Redesigning a minibinder against a Flavobacterium DUF6252 family protein

The surface that this binder covers on its target, a DUF6252 family protein from Flavobacterium, consists of β-strands and their neighboring loops, with a mixture of aromatic, aliphatic and charged side chains. The binder is a 65-residue miniprotein that lays two helices, joined by a loop, across this surface. All structures and effects described here come from computational prediction and evaluation of the interface, not from measurement.

Target sequence: MKKIIGLLAIFTLILSGCSSDGDGSDNNSSTYIKFKVNGQSYNYEPETIVSLKTLVDGYTGNGNTLKRISLWMPNEVATGTYPITDTPSDVETYNASYSSEGESIYIDGTSGTITITSVTDDYIKGTFSFSGDNEGATVNITNGEFKADKVTF

Starting binder sequence: MSVEELKKKLKMAIDQLMTLYDDLNEAKKSNIPNRDGLIDHLEKLIEHKKKRIIVIIKKLREAMQ

Co-folded model of the target and the binder:
Amino acid sequence: MKKIIGLLAIFTLILSGCSSDGDGSDNNSSTYIKFKVNGQSYNYEPETIVSLKTLVDGYTGNGNTLKRISLWMPNEVATGTYPITDTPSDVETYNASYSSEGESIYIDGTSGTITITSVTDDYIKGTFSFSGDNEGATVNITNGEFKADKVTF
Amino acid sequence: MSVEELKKKLKMAIDQLMTLYDDLNEAKKSNIPNRDGLIDHLEKLIEHKKKRIIVIIKKLREAMQ
Repeated sequence: MKKIIGLLAIFTLILSGCSSDGDGSDNNSSTYIKFKVNGQSYNYEPETIVSLKTLVDGYTGNGNTLKRISLWMPNEVATGTYPITDTPSDVETYNASYSSEGESIYIDGTSGTITITSVTDDYIKGTFSFSGDNEGATVNITNGEFKADKVTF
Repeated sequence: MSVEELKKKLKMAIDQLMTLYDDLNEAKKSNIPNRDGLIDHLEKLIEHKKKRIIVIIKKLREAMQ
């Protein structure tokens, strides 16, 4: 099925860039945010918003079925691996959160990392994992991967 | 959760909410592709963050009695 966050813009750019060497990388034409919560896999459609910080956010469901993942990072990231902290947000920190209304899970990452593997004018790719506390119980987010189109104002 | 930890969570959530309102305002003024989709996403995220802030405030009030 279509993964269309900013697809129209990115798809147009890729198509007008080149046919033969543009190369056919299907991953460059699609976006995702994939991860596991305690071993269960999820794949959301991301939005990436770049203003004071970069936010990559995805959700599914609504009301009591709503689940959401958010990754906050600086605007001018380079490739590398960065610690996720629970320090109040500023332009230089990396923060992450996960929630599931139906399970009453709401965590902010207190440990873990975001690894930026690729940054272009058009998109950001990376991996992540983090853990947080939900009312005394640890929740682990593992095997995180994302590729999200940038939206800059 | 301690009062200090709740205050830290509250500050982070408020800072993030303020950033999201700025993003929403910029999106509304923009001509980017799929502008309406981005606005819808931001509005839903803002509502989610507001609900989380309310919960944090309630917990903070209980902890401070």

Each variant is built on the best design so far, called the template, and is compared with it.

The combination Q16R, H41N, L42F and K44R is predicted to strongly disfavor complex formation. In the template, binder His41 lies against target Glu47 and Tyr59 and hydrogen-bonds to target Asp57. The shorter Asn41 only grazes Tyr59. Binder Arg16 keeps the contact with target Trp72, position 44 loses its faint contacts, and position 42 makes no lasting contact in either form. Loss of the histidine's interactions is a plausible cause, although four simultaneous mutations cannot establish it.

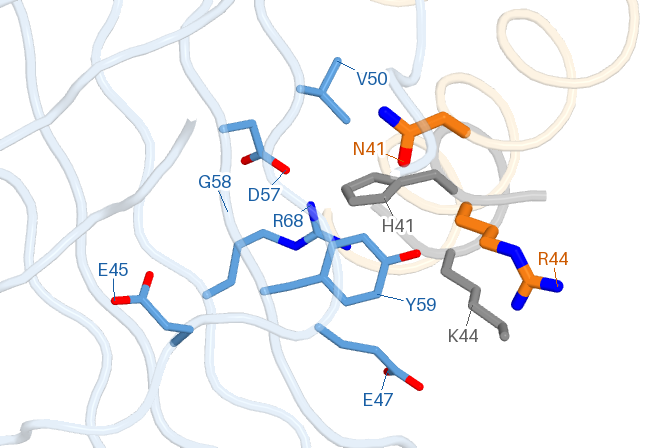
H41N and K44R near target Glu47, Asp57, Tyr59 and Arg68, with old side chains in gray, new ones in orange and target residues in blue. In every panel, a dashed line is a polar contact in that particular model; the text counts only contacts that most of the models share.

Pairing A27Q with H41Y greatly destabilizes the modelled complex. Binder Tyr41 hydrogen-bonds to both the side chain and backbone of target Asp57, but Gln27 loses the contact that alanine makes with target Phe153. The binder shifts, and its Glu26, Ser30 and Leu38 also leave that ring. A local gain can thus accompany the loss of a whole cluster elsewhere.

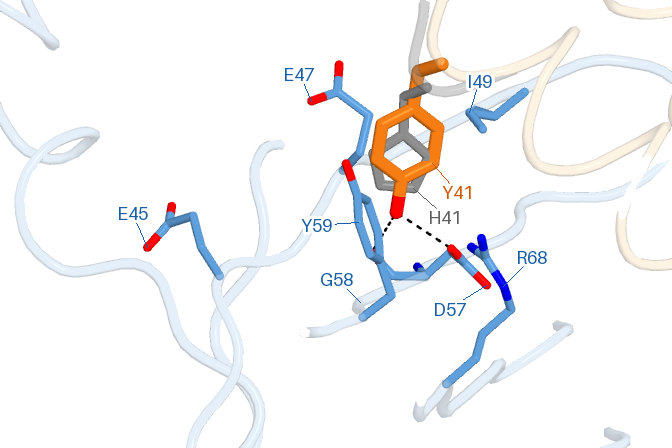
H41Y among target Glu47, Ile49, Asp57 and Tyr59.

Judged against the template, the set D15E, T19I, D23N and L38A confers greatly diminished predicted binding. Binder Glu15 gains hydrogen bonds to target Ser89, while Ile19 stays on target Trp72 and Asn23 retains a hydrogen bond to target Ser51. Binder Ala38, however, no longer reaches target Ile49 and Phe153, and the binder moves. Removing the leucine may leave a hydrophobic gap that new polar contacts cannot offset.

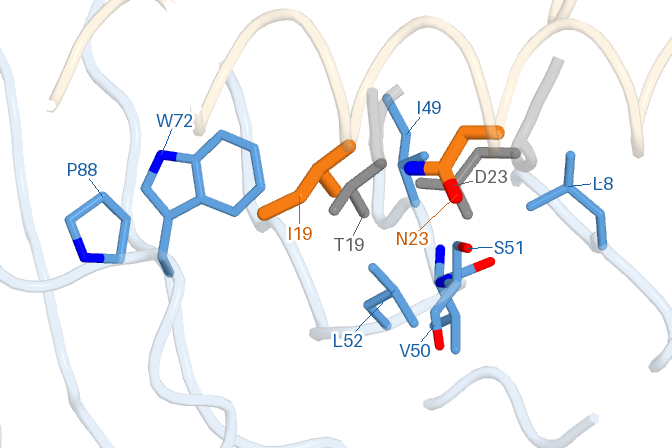
D23N and T19I beside target Ile49, Ser51 and Trp72.

D15Q alone ties with the template in predicted binding. Binder Asp15 only brushes target Pro88, whereas the longer glutamine rests against it. This extra contact apparently adds little, and the aspartate is retained.

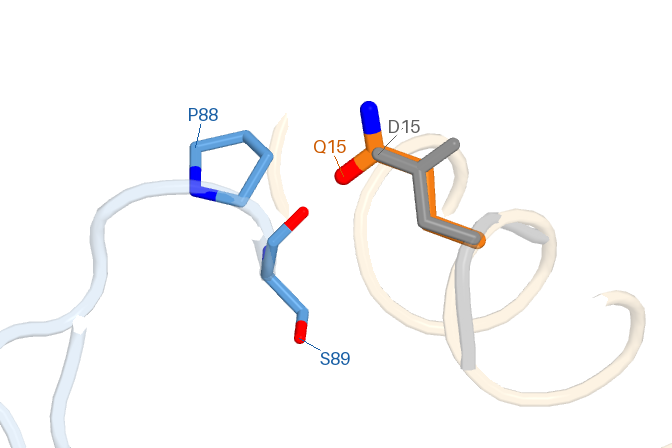
D15Q next to target Pro88 and Ser89.

It seems from the prediction that T19N and D23N, placed together in the template, are highly unfavorable to binding. Binder Asn19 remains on target Trp72 and adds a hydrogen bond to the backbone of target Leu52. Binder position 23 exchanges its hydrogen bond to target Ser51 for one to the backbone of Val50. These contacts do not readily explain so large a loss.

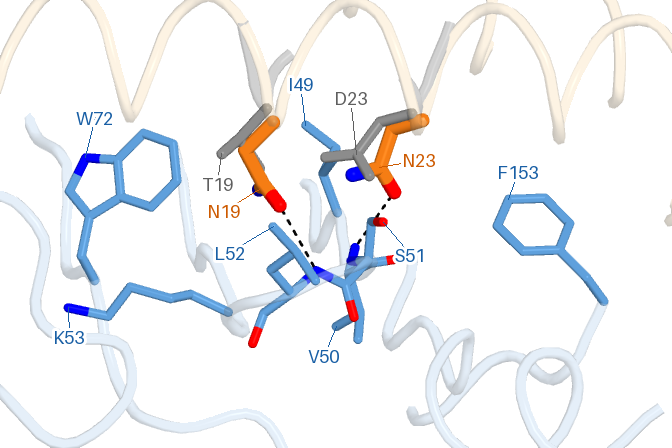
D23N and T19N with target Val50, Ser51, Leu52 and Trp72.

Q16H with L45Y is expected to disfavor complex formation. Binder His16 adds a hydrogen bond to target Asn95, and Tyr45 extends beyond the leucine's partners, target Asp57 and Arg68, to Leu55, Ser70 and Trp72. Meanwhile binder Leu38 loses target Phe153. The larger ring may disturb the fit of the second helix; in any case, more contacts need not make a better interface.

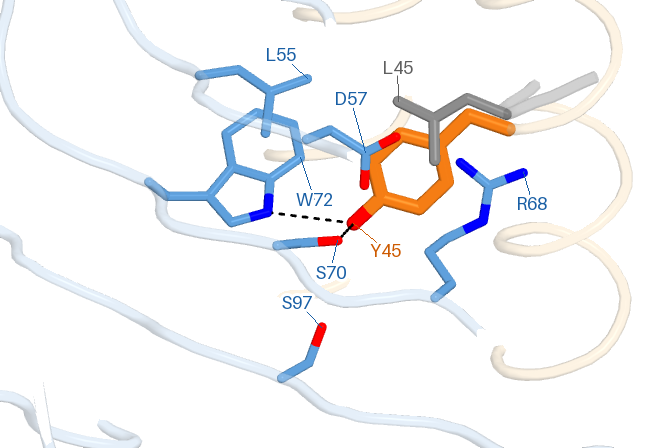
L45Y among target Leu55, Asp57, Arg68, Ser70 and Trp72.

The computed outcome of M12E with D23N is a less stable complex. Binder Met12 spans target Pro88, Asn95 and Asp108. Glutamate keeps Pro88 and hydrogen-bonds to Asn95 but loses Asp108, perhaps because like charges repel. Binder Asn23 touches target Leu52 and lacks the bond to Ser51. D23N has now appeared in three poorer variants, but never alone, so its share is uncertain.

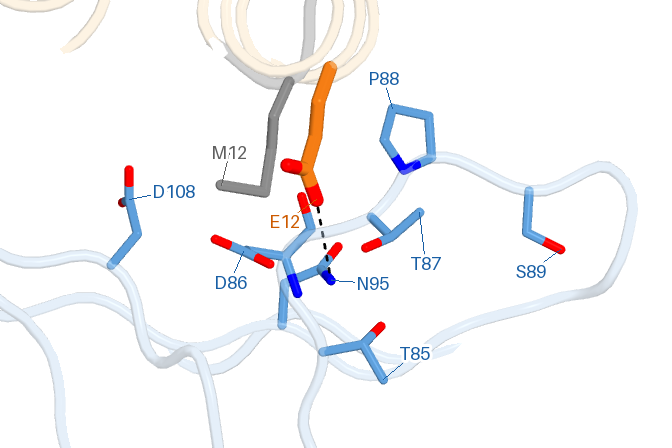
M12E near target Asp86, Pro88, Asn95 and Asp108.

Relative to the template, S30D confers essentially no change in predicted binding. Serine and aspartate at this binder loop position both touch target Phe153, suggesting that either small polar side chain serves. Ser30 stays.

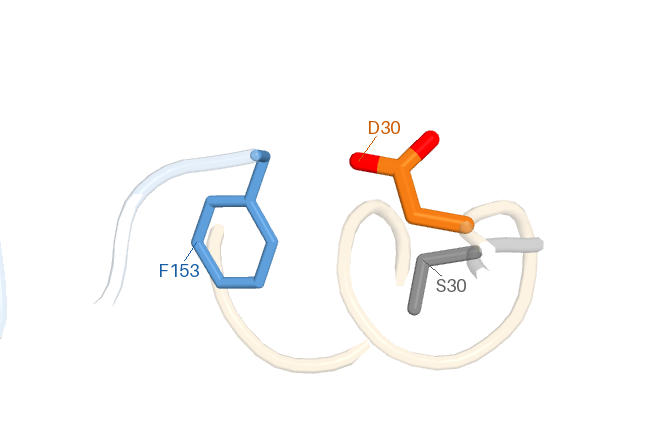
S30D beside target Phe153, with the old binder superimposed on the new pose.

L45M against the template is a draw in computed binding. In the binder's second helix, methionine keeps target Asp57 and trades Arg68 for Leu55, while binder His48 gains a hydrogen bond to target Glu101. The exchanges appear to balance, and Leu45 is kept.

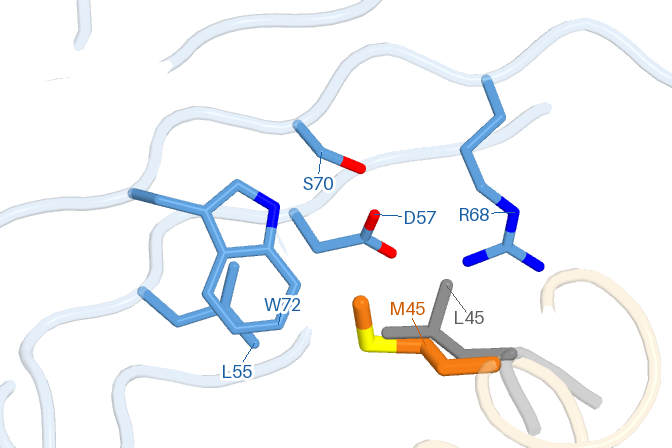
L45M with target Leu55, Asp57 and Arg68.

Placed in the template, Q16E appears highly unfavorable to predicted binding. Binder Gln16 lies against target Trp72, but the variant yields no reliable bound arrangement, so its contacts cannot be read. Glutamate is nearly the same shape as glutamine, which suggests that the difficulty is a negative charge against the tryptophan, on a surface that already carries several acidic groups.

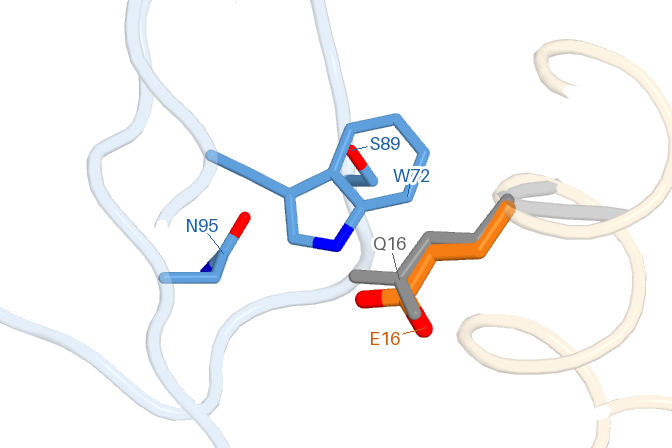
Q16E near target Trp72, Ser89 and Asn95, with the variant superimposed on the earlier design's pose.

D22N is predicted to favor complex formation. Asp22, in the binder's first helix, makes only glancing contact with target Leu52, and Asn22 has no persistent partner, so direct contacts do not explain the gain. Removing a negative charge may ease longer-range repulsion from the target. This variant becomes the template.

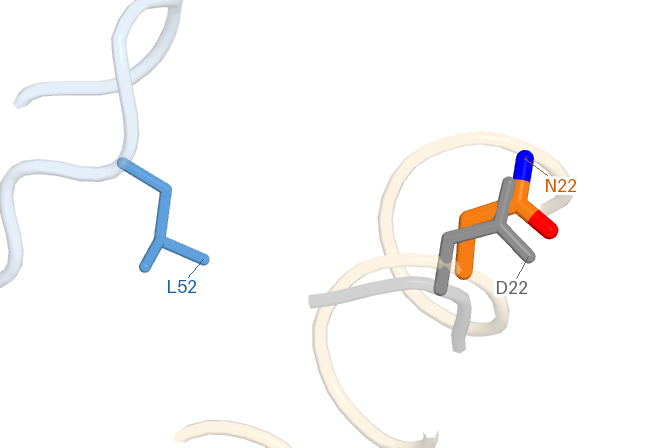
D22N near target Leu52.

Together, E5Y and K8L stabilize the modelled complex. Binder Glu5 has no stable contact, whereas Tyr5 lies along target Asp86 and Thr87 and hydrogen-bonds to Asp86. Binder Leu8 gives up the lysine's salt bridge to Asp86 and sits against target Thr87 and Pro88. Binder Lys9 takes over that salt bridge, Met12 exchanges target Asp108 for Thr87, and Gln16 gains a hydrogen bond to target Asn95. The pair seems to cover this target loop more fully while still satisfying its charge, and both mutations are carried forward.

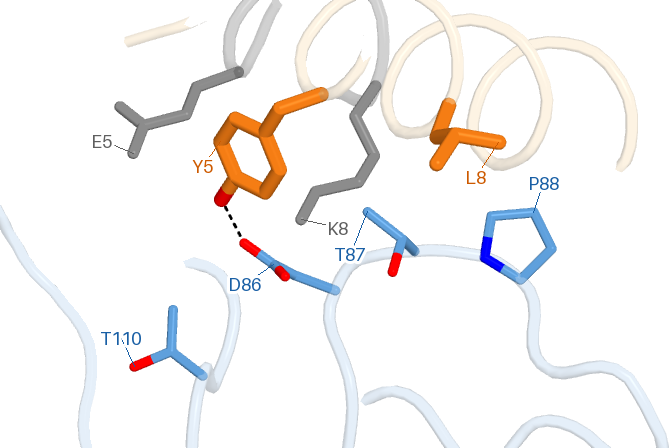
K8L and E5Y along target Asp86, Thr87 and Pro88.

Judged against this template, H41Y confers no appreciable change in predicted binding. Like histidine, binder Tyr41 touches target Val50 and Tyr59 and hydrogen-bonds to Asp57, so either polar ring appears to suit the site. This points toward A27Q as the liability in the earlier pair, although the template has since changed. His41 remains.

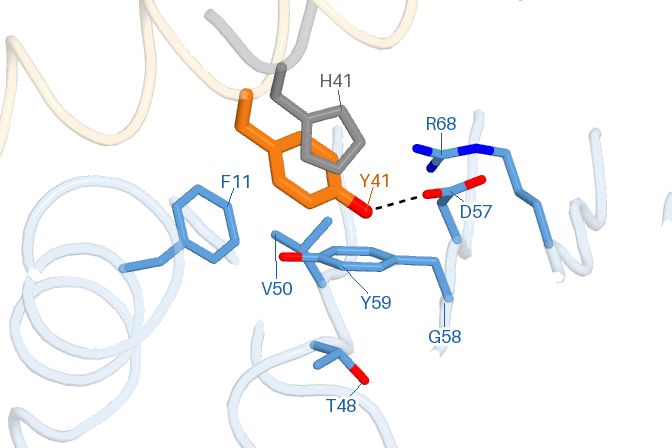
H41Y among target Thr48, Val50, Asp57 and Tyr59.

Between E26R and the template, predicted binding gives neither the advantage. Binder Arg26 rests on target Phe153, as glutamate does, and adds a hydrogen bond to its backbone. Contacts at binder positions 23, 38 and 41 rearrange without evident net benefit, and the mutation is not adopted.

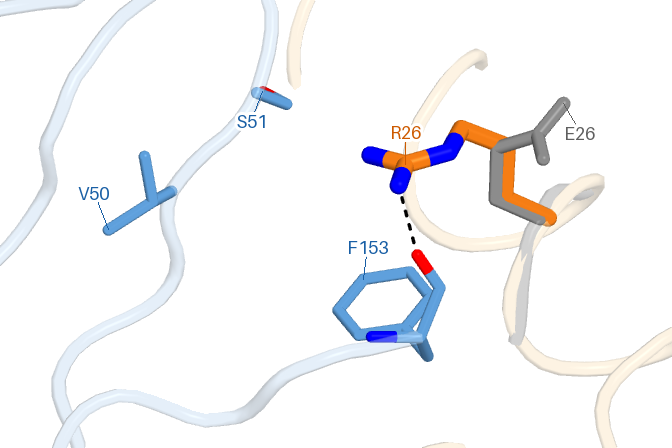
E26R with target Val50, Ser51 and Phe153, the old binder overlaid on the new pose.

In the model, K11W seems inconsequential for binding. Lysine and tryptophan alike only skim target Pro88, so the large ring finds little to cover. Elsewhere, binder Asp15 gains a salt bridge to target Lys53, while binder Ser30 and Ile32 lose target Phe153. The template keeps Lys11.

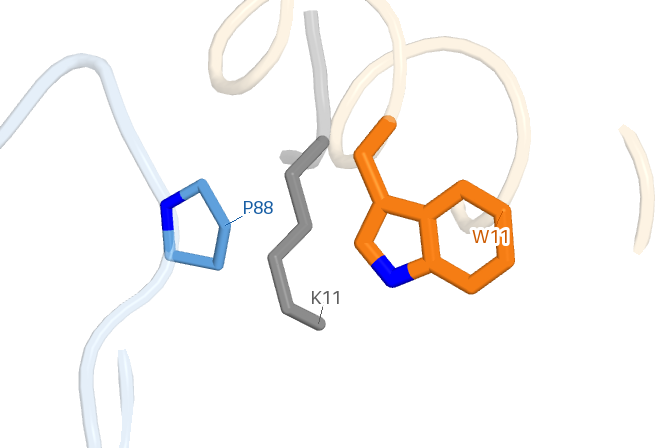
K11W beside target Pro88.

The set A13Y, I32V, L42I and E47V is expected to favor complex formation. Binder Ala13 has no lasting target contact, but Tyr13 lies against target Asp108 and hydrogen-bonds to it. Binder Val32 and Ile42 preserve contacts with target Phe153 and Leu52, respectively, and E47V removes a negative charge at a position that does not touch the target. Binder Lys9, Leu38 and Leu45 also gain packing against target Asp108, Val151 and Leu55, in that order. The tyrosine is an attractive explanation, but no variant isolates it. All four mutations enter the template.

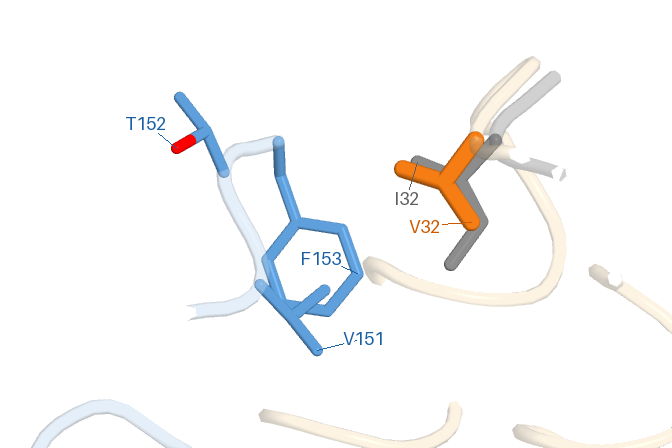
I32V near target Val151, Thr152 and Phe153.

The predicted outcome of D23F, E26W, H41W and H48W is a greatly destabilized complex. In the template, binder Asp23 touches target Leu52, Glu26 forms a salt bridge with target Lys53, His41 hydrogen-bonds to target Asp57, and His48 rests on target Arg68. The variant adopts a different pose in which none of the new rings holds a contact. Their combined bulk probably cannot fit the original interface, and the template stands.

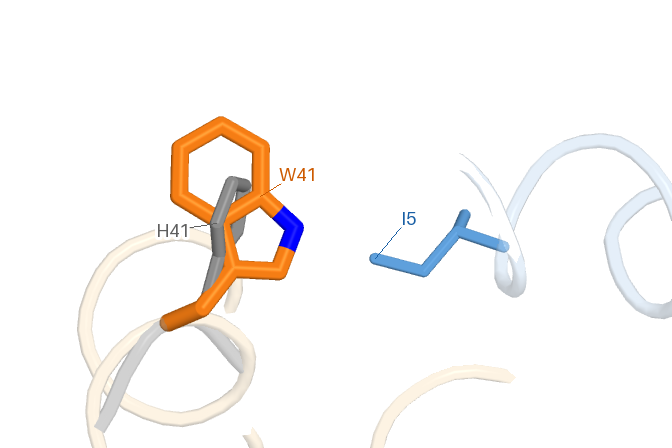
H41W with target Ile5, the old binder overlaid on the new pose.

The best design overall therefore carries E5Y, K8L, A13Y, D22N, I32V, L42I and E47V. Its predicted binding is far better than that of the starting design, and its interface is modelled with confidence.

Final binder sequence: MSVEYLKLKLKMYIDQLMTLYNDLNEAKKSNVPNRDGLIDHIEKLIVHKKKRIIVIIKKLREAMQ

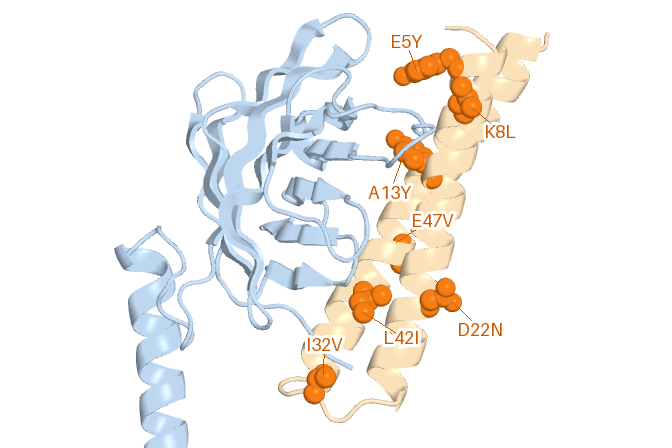
The whole final complex, with the target in pale blue, the binder in pale orange and side chains that differ from the start as orange spheres.

Along the binder's first helix, the predictions favor side chains that combine packing with polar pairing: tyrosines at positions 5 and 13 for target Asp86 and Asp108, Lys9 for a salt bridge, and nonpolar Leu8 and Met12 over target Thr87 and Pro88. Target Trp72 is covered by uncharged binder residues, Gln16, Thr19 and Leu20. Around target Phe153, the favored binder arrangement has a small residue at 27 and aliphatic residues at 32 and 38. On the second helix, position 41 is well served by histidine or tyrosine bonded to target Asp57, and position 45 by leucine or methionine.

The predictions also prefer asparagine to aspartate at binder position 22, and argue most directly against glutamate at 16. With less certainty, because these mutations come in groups, they discourage an acid at 12, replacing Asp23, enlarging Ala27, shortening Leu38 or His41, and crowding several large rings into the interface. A new contact appears most useful when the existing ones, especially those around target Phe153, stay in place.